The target is mitochondrial alpha-ketoglutarate-dependent dioxygenase alkB homolog 7, from the melanogaster group.

Target sequence: MLVLRRLASPGANFVGVRGRSLSLVEFAGQWSSLERRQFQANMRVICDFVTEKEEQRLIREIEPHISRLPYESSHWDDAIHGYREVERKKWTPHSRAVLDRVSREACGGHVLPFVHVLDLAEVGMVKPHVDSTRFCGHTIAGISLLSDCVMRLKRATKDTVGHSADVLLPRRSLYIMSHLARYEFTHEILVGEQSRFREYPVKRSRRISIICRTEP

Starting nanobody, numbered sequentially: QVQLVESGGGLVQAGDSLRLSCAASGRTPSLYVDGWFRQALGKEREFVAVISSSGGITYYTDSVKGRFTISRDNAKNTVYLQMNSLKPEDTAVYYCARHNGGLWAIDFNPSDFKYWGQGTQVTVSS

Modelled complex:
Amino acid sequence: MLVLRRLASPGANFVGVRGRSLSLVEFAGQWSSLERRQFQANMRVICDFVTEKEEQRLIREIEPHISRLPYESSHWDDAIHGYREVERKKWTPHSRAVLDRVSREACGGHVLPFVHVLDLAEVGMVKPHVDSTRFCGHTIAGISLLSDCVMRLKRATKDTVGHSADVLLPRRSLYIMSHLARYEFTHEILVGEQSRFREYPVKRSRRISIICRTEP
Amino acid sequence: QVQLVESGGGLVQAGDSLRLSCAASGRTPSLYVDGWFRQALGKEREFVAVISSSGGITYYTDSVKGRFTISRDNAKNTVYLQMNSLKPEDTAVYYCARHNGGLWAIDFNPSDFKYWGQGTQVTVSS
């Protein structure tokens, strides 16, 4: 578990020692106060979005479909891949209820009917990227299951090279990446010794994310 | 790691139909996208159609919507392009391509696809 302690209520930021609130976003590079506020409005994290029981049910439903697939890994041209994925449209009522909460909280409108399930092995990663603008609209929302992780977002425009933000994604949290954060930043999930937040290690284990995207 | 082989090209008259096939062999990733691209003489290779590995999600370039249909038969590891109401402007070399990963990762540019077939010529005479 992280050195940081979670607040008791859902959606709360982590609470540090002596009750001081700590942000789940660590900025690096030259950020104005306005830029930080704009980013945080467009990159939200809601802690304890699903209960332990809801996590168990989601995993039980996903495992039969995804465990049949090999991880992308082990043969090397120039990259390490330790992930597997499925797209699912049909969900049990319990899982649909969770997905409906994601849609109400994050997507506000027309969501794509196929939900993306991404399974990262402990050493697995996805290279920095911006999601397709032909496939996905202005908002991406993902539930983090099984593991805490750190998502790194880097601004890719020439005018702001050097802007980056590390965002802590606790187990069972929902991240909501929209507009500025969705379009103007690449994102990746850190692994190994790079998986740190505010100097503290964030242990990566197998991580499953359930990702809903708005229509383009 | 994957090989793609197109077939079904040829010379046809405007208004005719033609069906292209793309047989895939080799390693299959957990998610992938198959697509058809075309390259007319003197032009850049352009996106025609893409299909998800399940077959449930498809996209088409505007000039072929309503005339072309991409489909797949996963039992045969084959992707098809049914081309109806062909026009002389459809004349091109047609390429099958595969991206390892989901549609979320690509904007259907040729550079998004790692694996390519050798191409099959389609010529539509007036």

All structures and outcomes here are computed predictions, and none has been checked by experiment.

## Mutant 1: R27I, G101R, I106Y

This mutant combines R27I in CDR1 with G101R and I106Y in CDR3, and the predicted call is reduced binding. R101 gains a salt bridge to target E85 and rests against target I80, but I27 gives up the salt bridge to target E72. Y106 keeps the backbone hydrogen bond to target S132. Elsewhere, binder W104 loses target E85 and H129, and binder F108 loses target R134. No single edit can be blamed, and the starting design remains the reference.

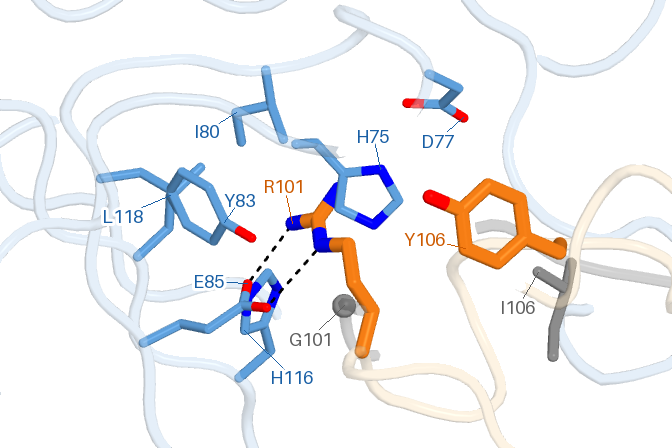
G101R and I106Y with target I80, Y83, E85 and H116; old side chains are gray, new ones orange and target residues blue. Here and below, any dashes link polar atoms that lie close in one sampled model; a bond that most other predictions lack is treated as absent in the text.

## Mutant 2: G102F

If we introduce G102F in CDR3, we expect much looser binding. The glycine only grazes target E85 and E87, and the mutant cannot be placed reliably on the target. There may be no room for a ring, or the loop may need glycine's flexibility.

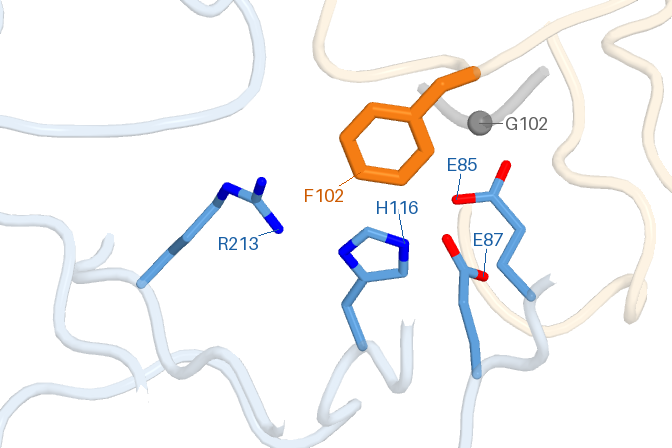
G102F with target E85, E87, H116 and R213.

## Mutant 3: S30T, S54D, A105G

Versus the reference, the mutant with S30T, S54D and A105G, one edit per CDR, is predicted to be a far weaker binder. In the reference, S30 lies against target L69 and hydrogen-bonds through its backbone to E72, while S54 and A105 brush target F114 and S132, respectively. The mutant has no dependable pose, so contacts cannot identify the harmful edit.

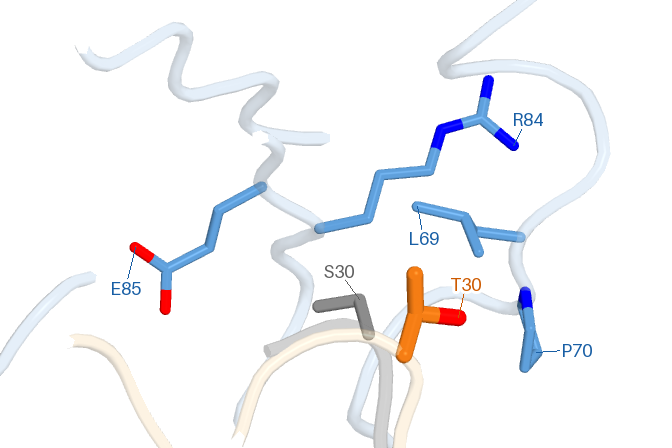
S30T laid onto the reference pose, with target L69, P70, R84 and E85.

## Mutant 4: L31I

Carrying L31I in CDR1, the nanobody underperforms the reference in modelled binding. Leucine covers both E85 and E87 on a target strand, whereas isoleucine contacts only E85. Binder I57 picks up E87, but binder Y59 leaves target F135. Branching nearer the backbone may fit this strand less well.

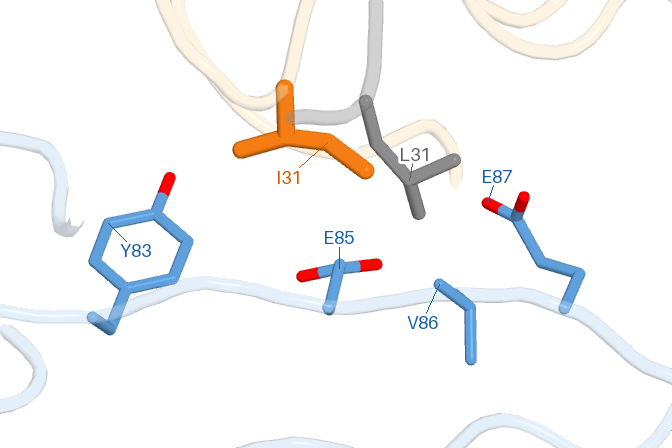
L31I with target Y83, E85, V86 and E87.

## Mutant 5: D107N

D107N in CDR3 gives a predicted gain in affinity and becomes the reference. Like aspartate, asparagine hydrogen-bonds to target S132 and T133 and to the backbone of T133 and R134. The bond from its own backbone to R134 disappears, so the contacts do not explain the gain. A neutral amide may be cheaper than a carboxylate to shield from water against this loop.

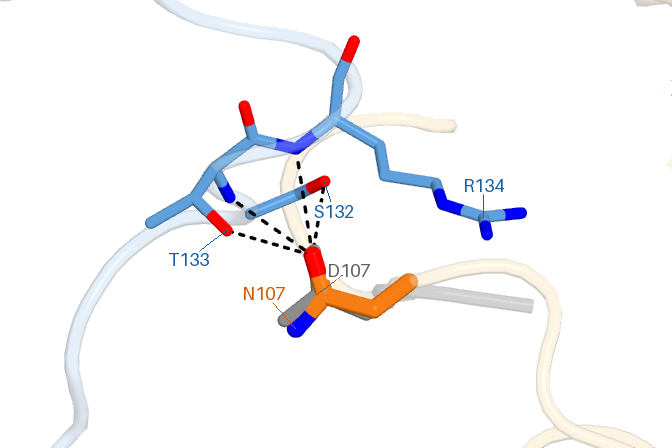
D107N with target S132, T133 and R134.

## Mutant 6: S54T, N100G, G102N

For S54T in CDR2 with N100G and G102N in CDR3, the prediction is sharply reduced binding. Binder positions 54 and 100 make only glancing contacts before and after. N102 gains a hydrogen bond to target E85, while binder W104 loses its own bond to E85 and its contact with target H129. Given G102F, replacing the glycine is the leading suspect, though it is not isolated here.

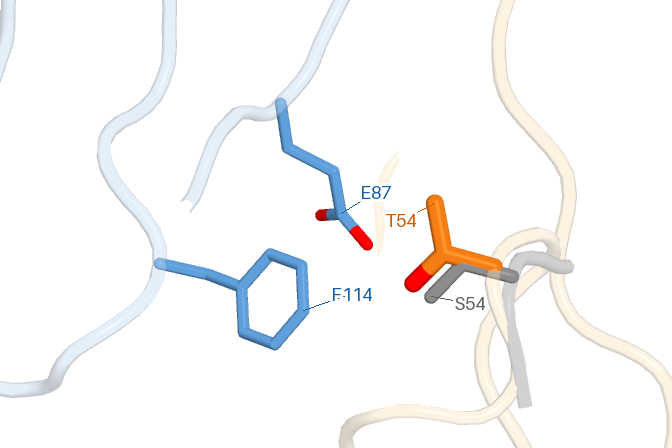
S54T with target E87 and F114.

## Mutant 7: N100S

With N100S in CDR3, we expect looser binding. Asparagine skims target W76, serine holds no lasting contact, and binder I57 gains target F135. These small changes hardly explain the loss; N100 may help shape CDR3.

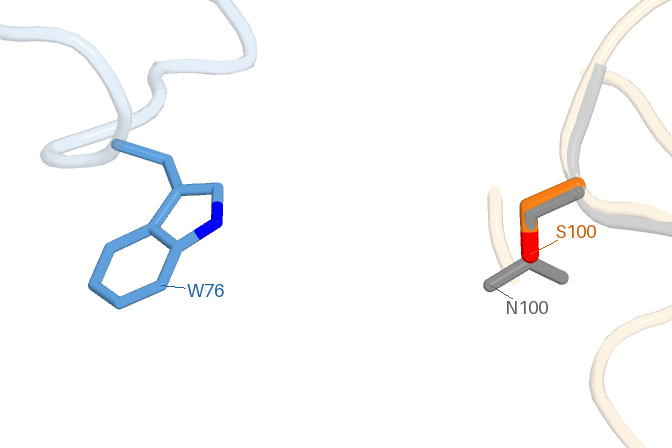
N100S with target W76.

## Mutant 8: G102H

Against the reference, the G102H mutant is computed to be much the weaker binder. Histidine presses on target E85, which glycine only grazed. Binder W104 loses its hydrogen bond to E85, and binder N107 loses those to target T133 and the R134 backbone. A side chain here seems to disturb contacts further along CDR3.

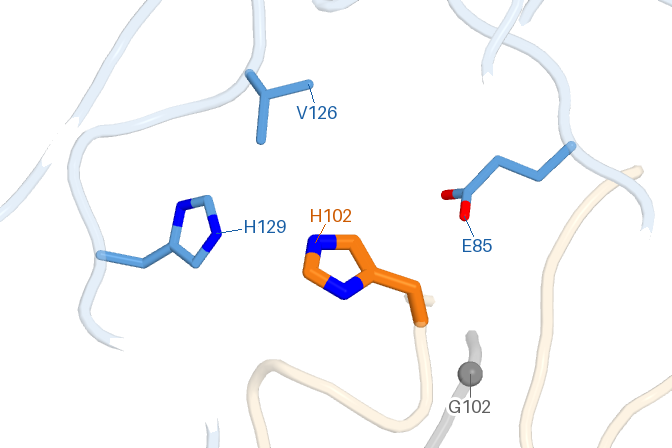
G102H with target E85, V126 and H129.

## Mutant 9: N107Q

The nanobody carrying N107Q matches the reference in predicted binding. Glutamine preserves the hydrogen bonds to target S132, T133 and R134 and restores the one from its own backbone to R134, while binder W104 gains target D131. The loop apparently accepts either length of amide. N107 stays.

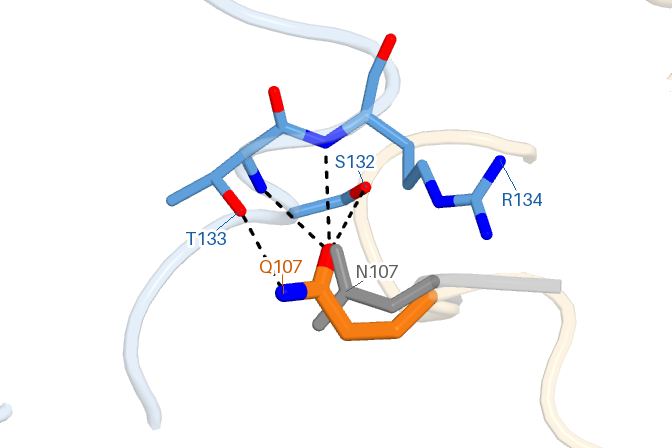
N107Q with target S132, T133 and R134.

## Mutant 10: I57T

I57T in CDR2 leaves computed affinity about the same and is not kept. The smaller, more polar threonine gives up most of isoleucine's contact with target F114. Binder W104 also loses its hydrogen bond to target E85, which suggests that losing this bond cannot alone explain the earlier setbacks.

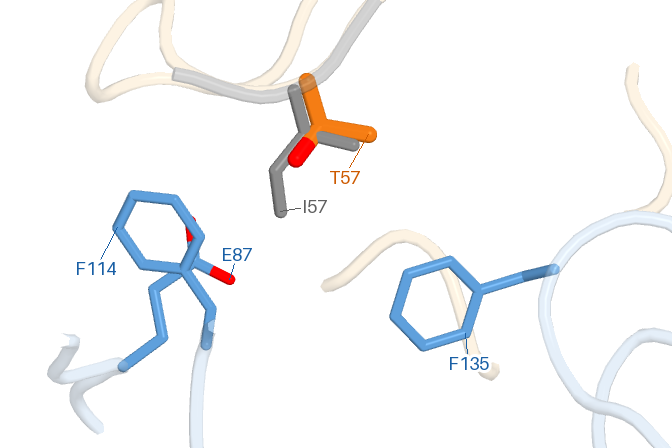
I57T with target E87, F114 and F135.

## Mutant 11: G55F, G101R, W104Y

Here G55F in CDR2 joins G101R and W104Y in CDR3, and the predicted call is enhanced binding. Where glycine had no stable contact, F55 lays its ring against target E87, R88, K89 and F114. R101 turns a faint contact with target E85 into a salt bridge and adds I80. Y104 gives up tryptophan's packing against target I80, H129 and F135, retains E85, H116, S132 and R213, and adds a hydrogen bond to H116.

The pose shifts, bringing binder S54 against target E87 and binder K114 into a salt bridge with target D78. All three edits enter the reference, but none earns the credit alone; G101R makes the same contacts in the unfavorable mutant 1.

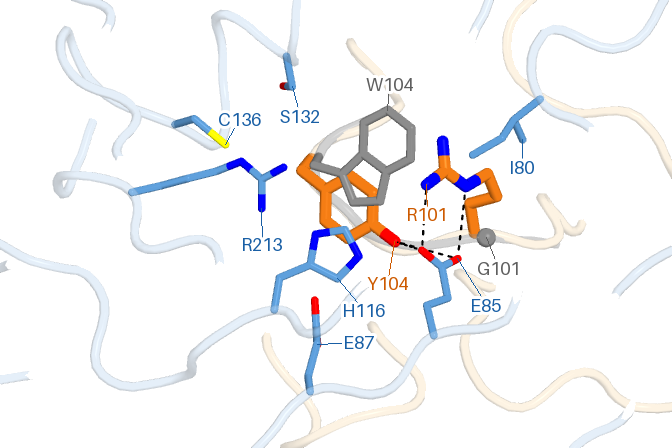
W104Y and G101R with target I80, E85, H116, S132 and R213.

## Mutant 12: R101W, I106Y, N107S

If we introduce R101W, I106Y and N107S in CDR3, modelled binding is far looser. W101 lies against target I80 and V126 but has no charge to pair with E85. Y106 keeps target F135 and loses the backbone bond to S132, and the short S107 lets go of that loop entirely. Binder Y104 also trades its hydrogen bonds to target E85 and H116 for one to E87. New packing seems unable to offset these polar losses.

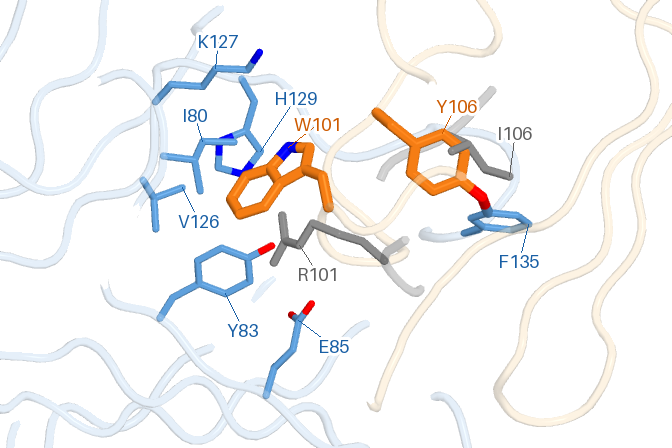
R101W and I106Y with target I80, E85, V126 and F135.

## Mutant 13: N100V, R101I, K114N

Versus the reference, the CDR3 mutant with N100V, R101I and K114N is predicted to bind far more weakly. V100 gains a backbone hydrogen bond to target Y83, and I101 and N114 both settle against target W76, but the salt bridges to target E85 and D78 are gone. Binder Y104 again swaps its bonds to target E85 and H116 for E87. Removing two positive charges from an acidic surface is a plausible cause.

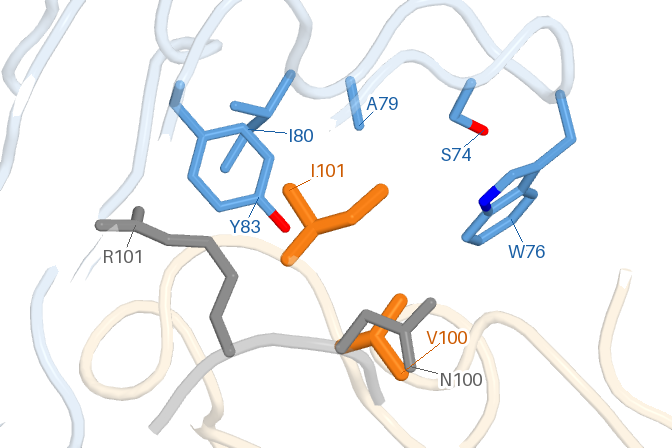
R101I and N100V, with the old binder laid onto the new pose, beside target W76, I80 and Y83.

## Mutant 14: S111K

With S111K in CDR3, the nanobody is level with the reference in computed binding. Neither residue holds a target contact, so the added charge presumably finds no partner. S111 stays.

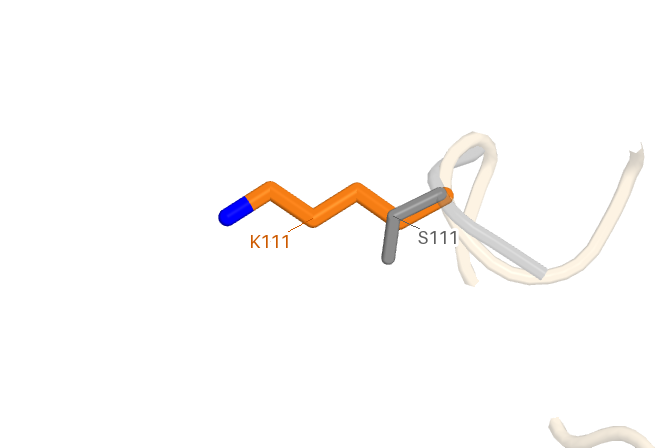
S111K, with no target residue close enough to be drawn.

## Mutant 15: F108G

F108G in CDR3 yields a gain in predicted affinity and is kept. Phenylalanine rests on target R134 and F135, whereas glycine only skims F135. Binder framework residue F47 now meets R134, and binder R101 adds target Y83. Removing the ring may let the nanobody seat better around this target loop.

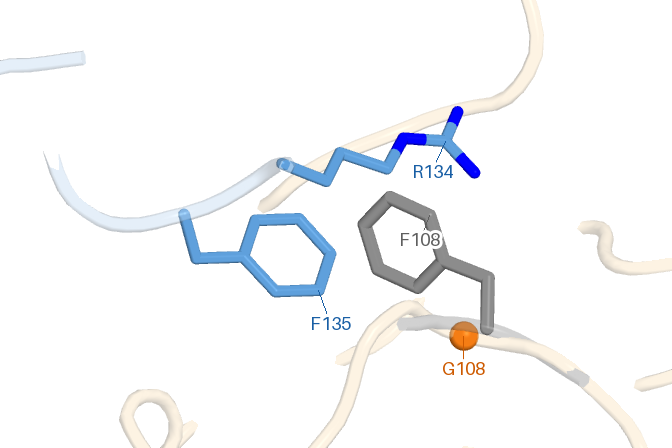
F108G with target R134 and F135.

## What the predictions favor

The best design is mutant 15, which carries G55F, G101R, W104Y, D107N and F108G. It is predicted to bind far better than the start, with a confidently modelled interface.

Final sequence: QVQLVESGGGLVQAGDSLRLSCAASGRTPSLYVDGWFRQALGKEREFVAVISSSFGITYYTDSVKGRFTISRDNAKNTVYLQMNSLKPEDTAVYYCARHNRGLYAINGNPSDFKYWGQGTQVTVSS

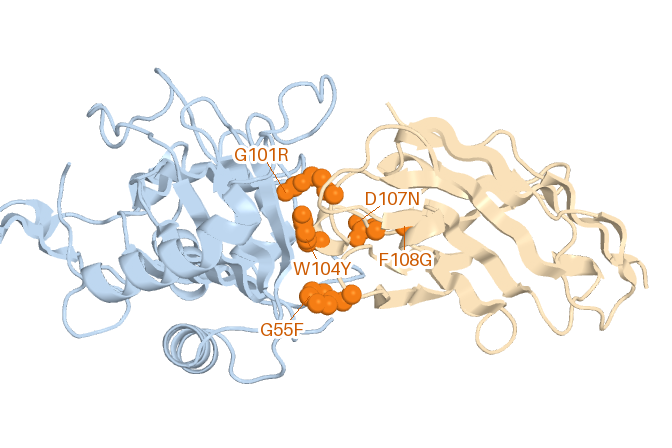
The final complex, with the target pale blue, the binder pale orange and side chains that differ from the start as orange spheres.

On the target's acidic surface, the predictions favor positive charges with definite partners: binder R27, R101 and K114 pair with target E72, E85 and D78, respectively. They also favor a design with aromatic F55 against target E87 to K89 and F114, and with Y104 hydrogen-bonding to target E85 and H116. The evidence for all these residues comes from combined edits.

At the target loop from S132 to F135, single edits favor a neutral amide at binder position 107, either asparagine or glutamine, and glycine over phenylalanine at 108. Binder V50, Y59, L103 and I106 provide hydrophobic packing around target F135, while the backbones of binder residues 104 and 106 hold target S132.

The predictions also favor keeping binder L31, N100 and especially G102, where every replacement tried comes with a large loss. They argue against trading salt bridges or the hydrogen bonds of residue 107 for extra hydrophobic contact.